Mutating a minibinder against CcmA

The target is the heme ABC exporter ATP-binding protein CcmA.

Target sequence: MQASPPALSAHDLACRRGDRLLFRRLSFALEAGAACHVTGANGAGKTTLIRALAGLMTPCAGEVRRAGTLGLLDERSGLDPDLPLGRAMRFWADMDRLGFPALESCYDRLGLDSLLEVPVRYLSTGQKKRAALARLLGQRAQIWLLDEPLSGLDTASQSLVSKLVREHCGRGGIALIASHQPLDVPGMTSFAIEDYRPPLPEGWEDEADGERHTHAPSTPTQPPPQGGGA

Starting binder sequence: MDNEELNELFLDLLIDHSEEAKREAPKALRRIVKALKKLGYSKGEIRNFVNYIISLGEDVGIDRDDFIKEVKDVL

In silico complex, binder last:
């Protein structure tokens, strides 16, 4: 009784930040059950890639194909900083079509029960990230785009993130994780965003290391999915 | 408008980044704000939502002031 299987792919994708081209000719395909780890230095384009895949950034070339509902975890939680956590989460539960029991289940699993009366502005970075994860779980999105989901978390919470990704992919979901830290997800593929860095201008300056970074894509292929909720 | 209609407007605002959609996004946000008010959301909740949507719109090149101009009189 499953919905159509999800898919996420990019073909010859190029993105810039301002006037700086961050990557080009980036291609990959992820099918149902796939997890992919995108590595790279800060500023190399991981966040830009996540935003392009989410439809929050117009690529300067190439295309993104999404089939399935999308869930994004990034630094913007959308949680009202002046409200108690529980009330801030309820607003988005209403918008995300969460049932109350599903949301309550997420609170327990992520250790948020004791924080529901705390104004969001007073939560730690790790507590805010756990709240964002609870919202993500409740959305039941088929495709997860995770921007640095482990940063600011203690070891136990980092292990929980890996477990959540394994469970999600085990149910046929897709996860693309931009992270400088490893995740324990069996069968997860990986690529470095620096492999898609544009070459230096021809004939002008010495190449930094004398080596090109234009490796062939090392990403899996994916079928098309459905679009979806916020 | 009910939550399902609201969610459809929200998805349209976030997903379609054509030049027409970018031009219409502030007006779409205005319609959403009016719907949230009718559904009884507090001014604080609506303001936070507006700020969040503006931050997403800036990712796709929509000027913050274009949103503000459209929604200020209904906040």
């Amino acid at each position: 009784m499953q919905a159509s299987p999800p898919a996420l792919s990019a073909h010859d994708l190029a993105c810039r930040r301002g006037d700086r081209l961050l990557f080009r000719r980036l291609s990959f395909a992820l099918e149902a059950g796939a997890a992919c780890h995108v590595t790279g230095a800060n500023g190399a384009g991981k966040t830009t890639l996540i935003r392009a895949l989410a439809g929050l950034m117009t690529p300067c070339a190439g295309e993104v194909r999404r089939a399935g509902t999308l869930g994004l975890l990034d630094e913007r939680s959308g949680l009202d900083p002046d409200l108690p956590l529980g009330r801030a989460m309820r607003f988005w539960a209403d918008m995300d079509r969460l049932g109350f029991p599903a949301l309550e289940s997420c609170y327990d699993r992520l250790g948020l029960d004791s924080l529901l009366e705390v104004p969001v502005r007073y939560l730690s970075t790790g507590q805010k990230k756990r709240a964002a994860l609870a919202r993500l779980l409740g959305q039941r999105a088929q495709i997860w785009l995770l921007d640095e989901p482990l940063s600011g978390l203690d070891t136990a919470s980092q292990s929980l993130v890996s477990k959540l990704v394994r469970e999600h992919c085990g149910r046929g979901g897709i996860a693309l994780i931009a992270s400088h830290q490893p995740l324990d997800v069996p069968g997860m593929t990986s690529f470095a965003i620096e492999d898609y860095r544009p070459p230096l201008p021809e004939g002008w300056e010495d190449e930094a290391d004398g080596e090109r970074h234009t490796h062939a894509p090392s990403t899996p292929t994916q079928p098309p999915p459905q679009g979806g909720g916020a | 408008m009910d939550n399902e209609e609201l969610n459809e407007l929200f998805l349209d605002l976030l997903i379609d980044h054509s030049e027409e959609a970018k031009r219409e996004a502030p007006k779409a946000l205005r319609r959403i704000v009016k719907a949230l008010k009718k559904l009884g959301y507090s001014k604080g909740e609506i303001r936070n939502f507006v700020n969040y949507i503006i931050s997403l719109g800036e990712d796709v090149g929509i000027d913050r002031d274009d949103f503000i101009k459209e929604v200020k009189d209904v906040l």

Every structure and every change in binding described here comes from prediction, not measurement.

1. Each design is made from the best so far, called the template, initially the starting binder. Binder Y52, in helix 3, rests against target R76, G78 and W92. Is Y52->N predicted to be an improvement on the template? Result: No, a step backward. The binder can no longer be placed reliably on the target, probably because a small amide cannot cover the surface that the aromatic ring does.

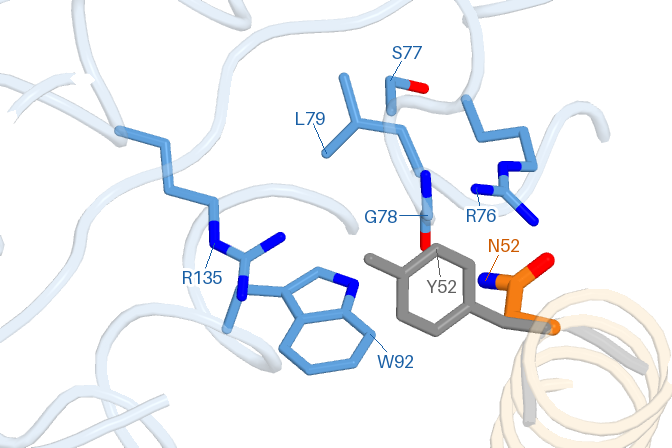
Y52->N laid onto the template's pose, with the old side chain gray, the new one orange and target residues, including R76, G78 and W92, blue. These views use one predicted model apiece and draw its polar contacts as dashes; the text counts only contacts that most of the models share.

2. Binder F10, in helix 1, touches target W92 and M95, and binder F49, in helix 3, touches both plus F91. Binder R47 and I68 make no lasting target contact. Do F10->Y, R47->I, F49->L and I68->M together compromise binding? Result: No, predicted binding is intact, and the template stays. Y10 keeps both partners, while L49 keeps target F91 and W92 but loses M95. Similar side chains seem to cover this hydrophobic patch adequately.

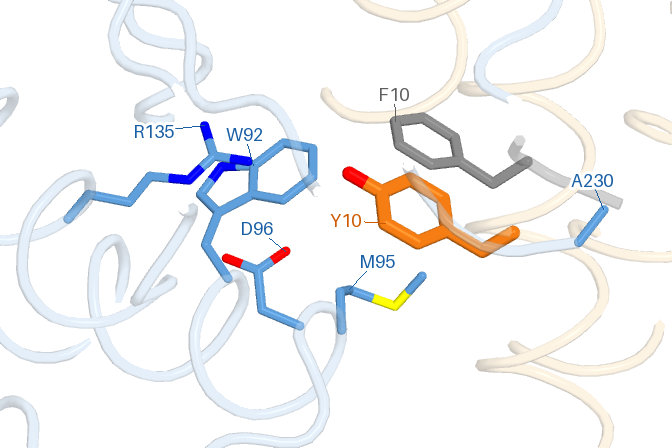
F10->Y beside target W92, M95 and D96.

3. Binder N7, in helix 1, lies against target R97. Does N7->Y leave affinity unchanged? Result: No, predicted affinity increases greatly, and this design becomes the template. Y7 settles on target W92 and M95, where its ring plausibly buries more hydrophobic surface. Binder E4 gains a contact with target M95 as binder L6 loses one, and binder E8 forms a salt bridge with target R97.

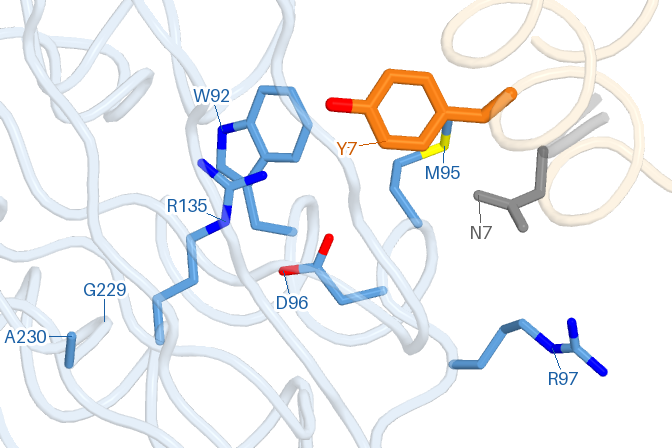
N7->Y near target W92, M95 and R97.

4. In this template, binder E45 in helix 3 touches target L83 and forms a salt bridge with R87. Does the E45->D design outperform the template? Result: No, it is predicted to underperform by a wide margin. D45 keeps the bridge but trades target L83 for F91, and binder E4 and E8 lose their packing against target M95 and R97. Charge alone appears insufficient, so glutamate's extra length probably matters.

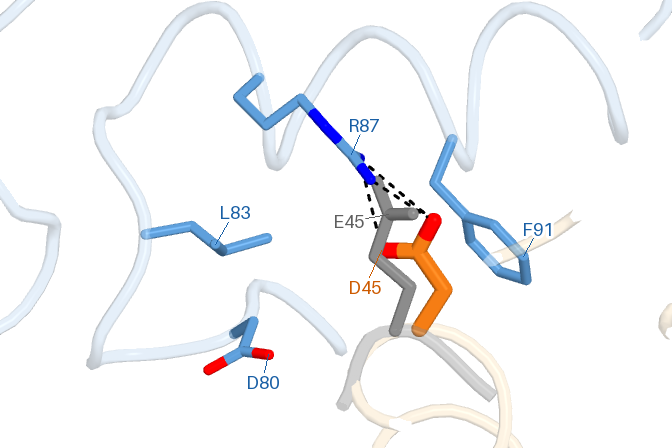
E45->D with target L83, R87 and F91.

5. Binder L56, in helix 3, only grazes target R76 and the target's own L56. Is there reason to worry about the binder mutation L56->Y? Result: Yes, binding is predicted to worsen. The tyrosine engages both residues, but binder Y7 shifts from target W92 to D96 and R97, and binder E4 and E8 lose packing. Although binder F10 gains target W92, the bulkier side chain may unsettle the overall fit.

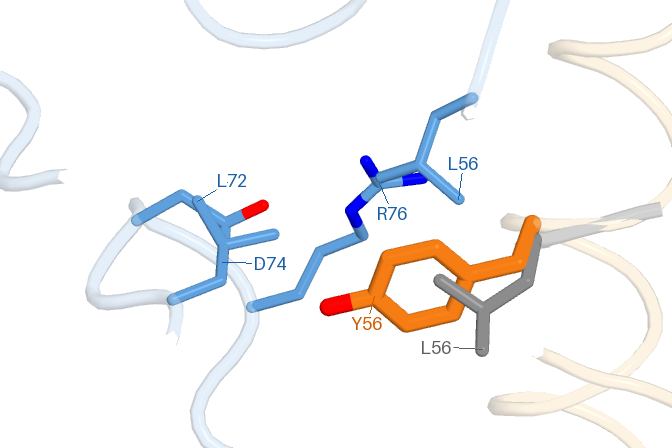
Binder L56->Y among target L56, L72, D74 and R76.

6. The mutation E45->I puts a branched hydrocarbon where the binder's glutamate meets target L83 and R87. Is it predicted to improve on the template? Result: No, it is a large step backward. I45 contacts target L83 and F91 but cannot form a salt bridge. Target R97 switches its bridge from binder E8 to E4, which leaves target M95. Hydrophobic contact seemingly cannot replace the charge pair with R87.

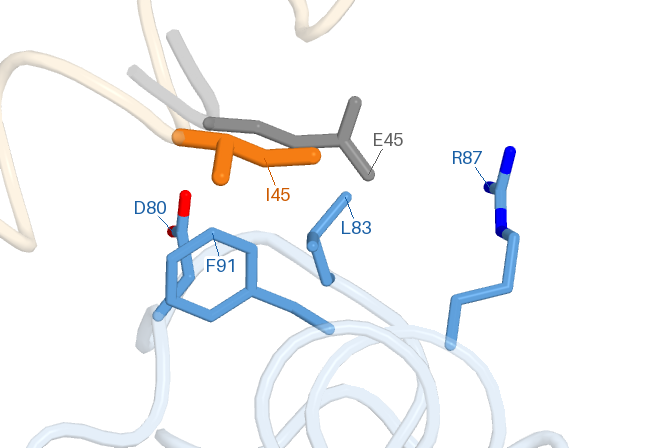
E45->I alongside target L83, R87 and F91.

7. Binder Y52 still lies across target R76, G78 and W92. Does Y52->I compromise binding? Result: Yes, predicted binding is severely compromised. No dependable bound arrangement emerges. Hydrophobicity alone seems inadequate here, perhaps because isoleucine lacks the reach and flat face that tyrosine offers to arginine and tryptophan.

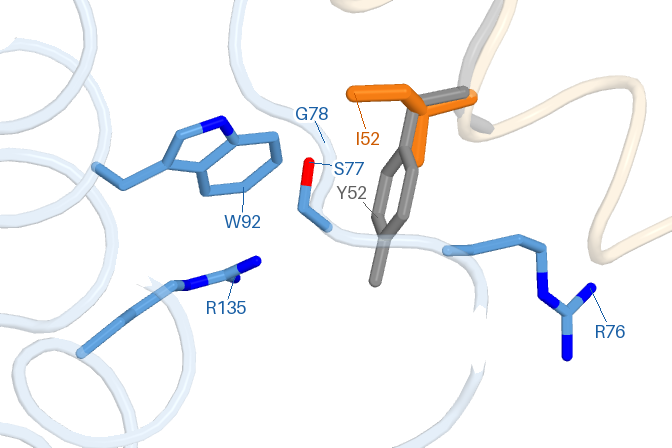
Y52->I laid onto the template's pose near target R76, G78 and W92.

8. Y52->G removes altogether the binder side chain that meets target R76, G78 and W92. Does it leave affinity intact? Result: No, predicted affinity drops sharply, and the binder's placement is again uncertain. Glycine offers nothing in place of the ring and tends to destabilize helices, either of which could contribute.

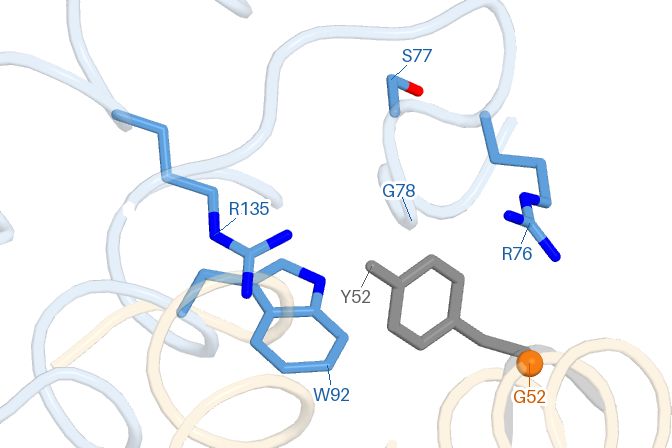
Y52->G superimposed on the template's pose, with target R76, G78 and W92.

9. Binder Y7 contacts target W92 and M95, and binder I15 touches target G55. In a binder loop, H17 touches target M57 and hydrogen-bonds to T58 and the G55 backbone, while binder K69 has no regular target partner. Does a design with Y7->D, I15->R, H17->Q and K69->E outperform the template? Result: No, it underperforms badly in the prediction, with no trustworthy complex to inspect. Losing the Y7 ring is a plausible cause, given design 3, but the four mutations cannot be separated.

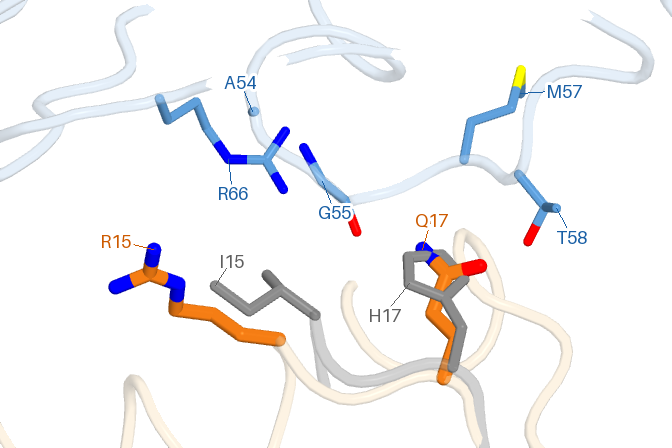
H17->Q and I15->R laid onto the template's pose near target G55, M57 and T58.

10. Binder D59, in helix 3, forms salt bridges with target R51 and R76 and touches target L56. Should D59->S be a concern? Result: Yes, binding is predicted to become much worse. The modelled complex is too uncertain to assign contacts. Serine may fail because it has neither the charge to pair with the arginines nor the length to lie against them.

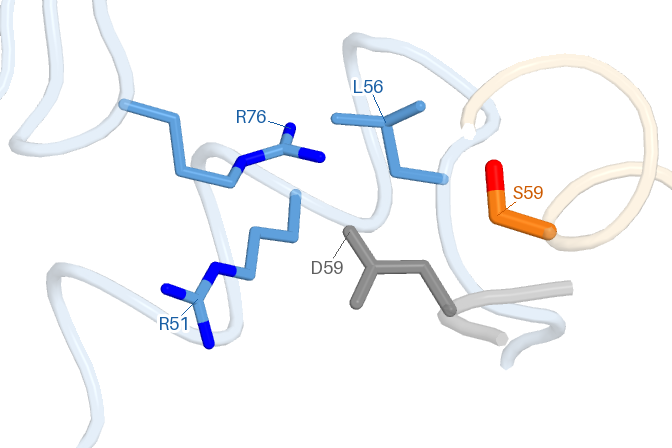
D59->S with target R51, L56 and R76.

11. E45->Q keeps the length of the binder side chain that meets target L83 and R87 but removes its charge. Is an improvement predicted? Result: No, a step backward. Q45 keeps target L83 without the R87 bridge, and binder E4 loses target M95. The setback is milder than with aspartate or isoleucine, suggesting that shape and charge both count.

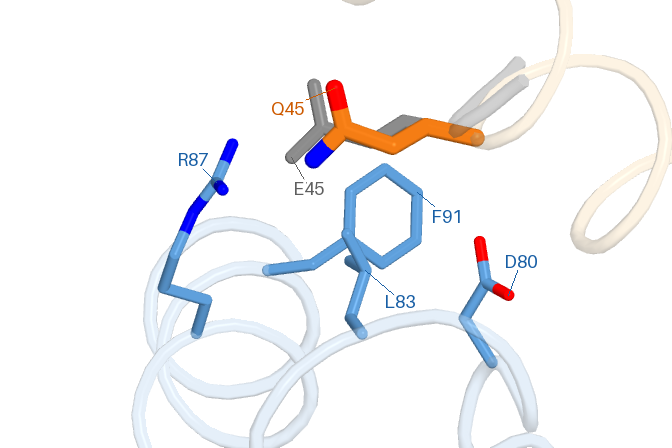
E45->Q near target L83, R87 and F91.

12. Binder S55, in helix 3, is linked to target R76 by a backbone hydrogen bond. Does S55->D compromise binding? Result: Yes, computed binding is heavily compromised. D55 merely brushes R76, and the bond is gone. A few contacts form elsewhere, but binder Y7 loses target W92 and M95. Despite its complementary charge, aspartate may fit poorly here and displace the binder.

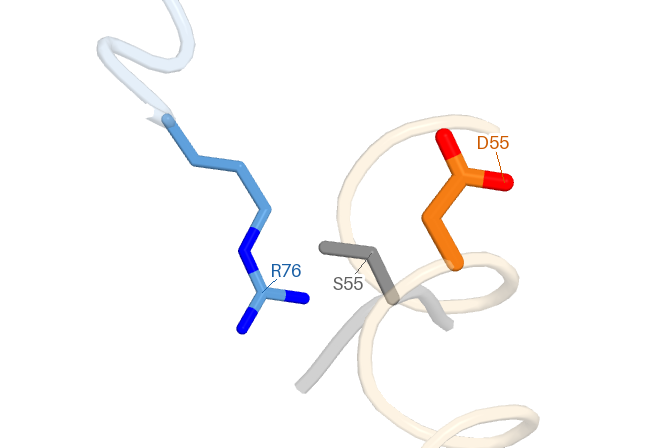
S55->D next to target R76.

13. Binder E4, in helix 1, rests against target M95 and R97. Does E4->H leave affinity where it is? Result: No, predicted affinity rises substantially, making this the new template. H4 hydrogen-bonds to the backbone of target M95 and contacts D96 and R97. Binder D2 takes over the R97 salt bridge from binder E8, and binder N3 reaches target M95. The likely advantage is that histidine can donate a hydrogen bond to a backbone carbonyl, which charged glutamate cannot.

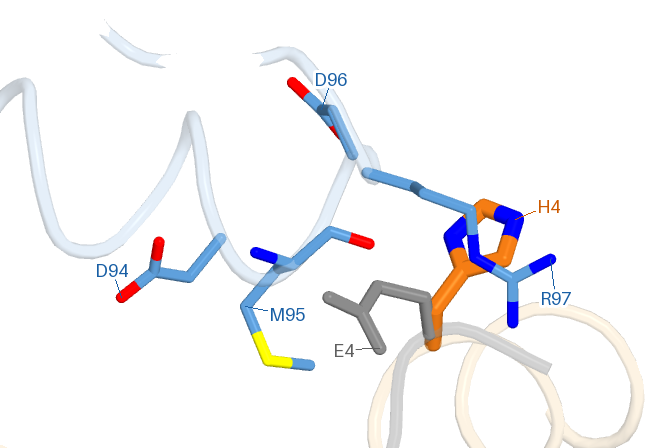
E4->H beside target M95, D96 and R97.

14. Binder V60, in helix 3, touches target L56, and binder I32, in helix 2, skims target M95. Binder I53 and D63 have no persistent target contacts. Does combining I32->L, I53->A, V60->L and D63->E outperform the template? Result: Yes, it is predicted to outperform, and all four mutations carry forward. L60 reaches target M57 as well as L56, the other three positions gain no contacts, and binder D59 loses target L56. Leucine's longer hydrophobic reach could explain the gain, though no design isolates it.

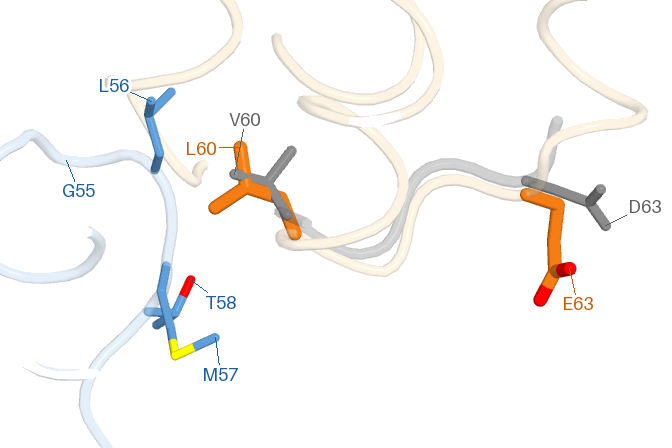
V60->L and D63->E with target G55, L56, M57 and T58.

15. Binder N3, in helix 1, now only grazes target D94 and M95. Is N3->K cause for worry? Result: Yes, binding is expected to worsen. K3 lies against target M95 and binder H4 gains contacts, but binder D2 and E5 lose their salt bridges to target R97, and binder L36 leaves target F91. The added positive charge may disturb how this acidic end of the binder meets the arginine.

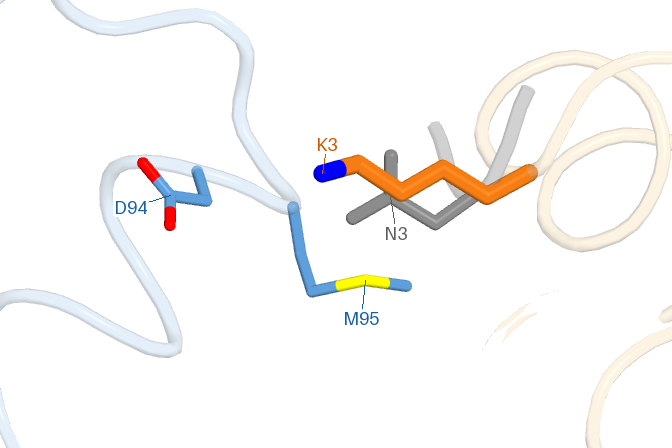
N3->K near target D94 and M95.

16. Binder D59 still forms salt bridges with target R51 and R76. Is D59->M predicted to be an improvement? Result: No, the two are roughly equal, and the template keeps aspartate. M59 gives up both bridges but lies against target R51, L56 and R76. Packing by a long side chain apparently makes up for the lost charge.

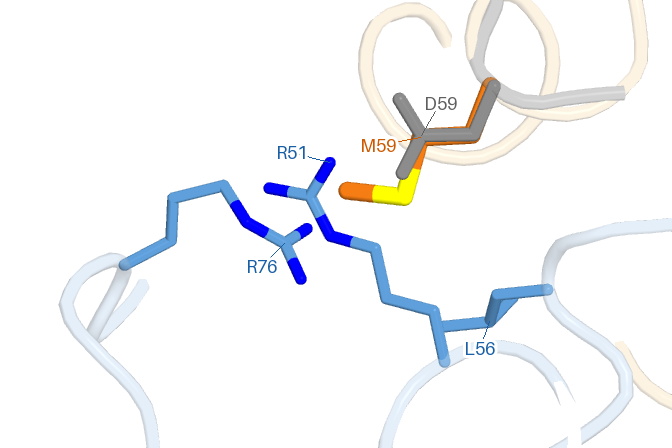
D59->M among target R51, L56 and R76.

17. Binder I15, in helix 1, sits against G55 in a target loop. Does I15->K compromise binding? Result: No, modelled binding is intact, though the mutation is not adopted. K15 keeps that contact, and binder D59 picks up target M57. Lysine's carbon chain can probably stand in for isoleucine while its charge faces solvent.

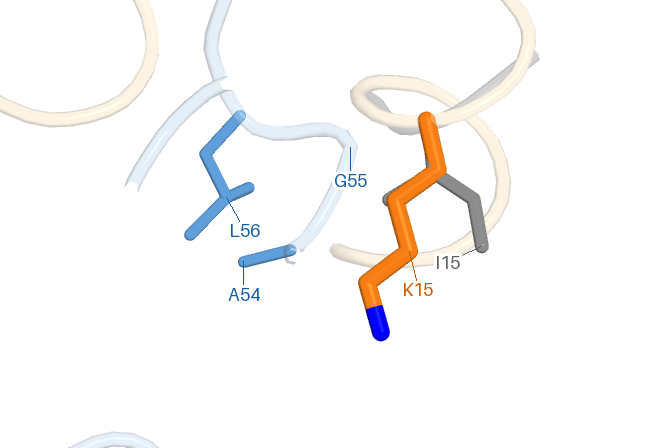
I15->K beside target A54, G55 and L56.

18. D59->E adds one carbon to the binder side chain that pairs with target R51 and R76. Does it leave affinity intact? Result: Yes, predicted affinity is about the same, and the template stands. E59 keeps both salt bridges, although binder S55 loses its hydrogen bonds to target R76. The flexible arginines seem able to accommodate either acid.

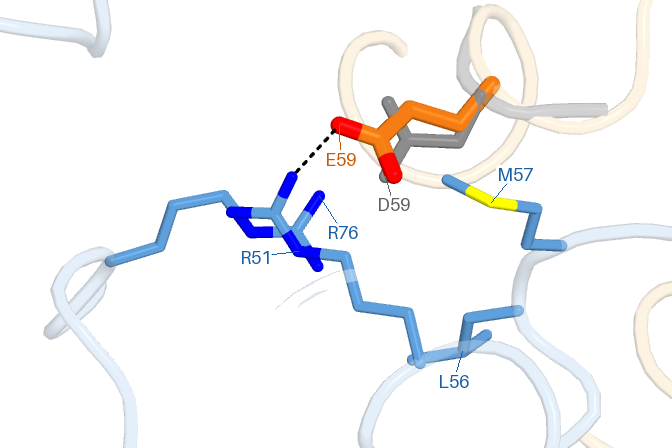
D59->E with target R51, L56, M57 and R76.

The best overall is design 14, which carries E4->H, N7->Y, I32->L, I53->A, V60->L and D63->E. Its interface is modelled with confidence, and it is predicted to bind far better than the starting binder.

Final sequence: MDNHELYELFLDLLIDHSEEAKREAPKALRRLVKALKKLGYSKGEIRNFVNYAISLGEDLGIERDDFIKEVKDVL

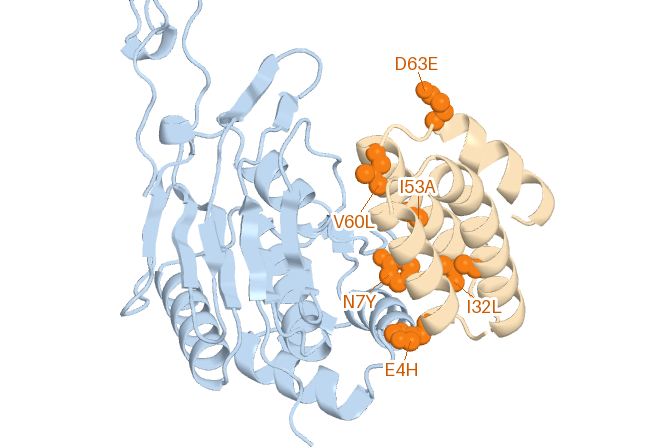
The final complex, with the target pale blue, the binder pale orange and side chains that differ from the start as orange spheres.

The predictions favor a binder that covers target F91, W92 and M95 with aromatic and hydrophobic side chains, notably tyrosine at binder position 7, supported by L36, Y41 and F49. Nearby they favor histidine at position 4 to bond with the target backbone, and the acidic binder residues D2 and E5 pair with target R97. Along helix 3 they favor tyrosine at 52, a small serine at 55 and glutamate at 45, although the final model shows that glutamate touching target L83 without the R87 bridge. Position 59 accepts an acid or a long methionine against target R51 and R76, and leucine at 60 may help by reaching target M57.

The predictions argue against removing the ring at binder position 52, shortening or neutralizing E45, and placing serine at 59, aspartate at 55, tyrosine at 56 or lysine at 3. A new local contact is a poor bargain here when the rest of the modelled interface loosens to allow it.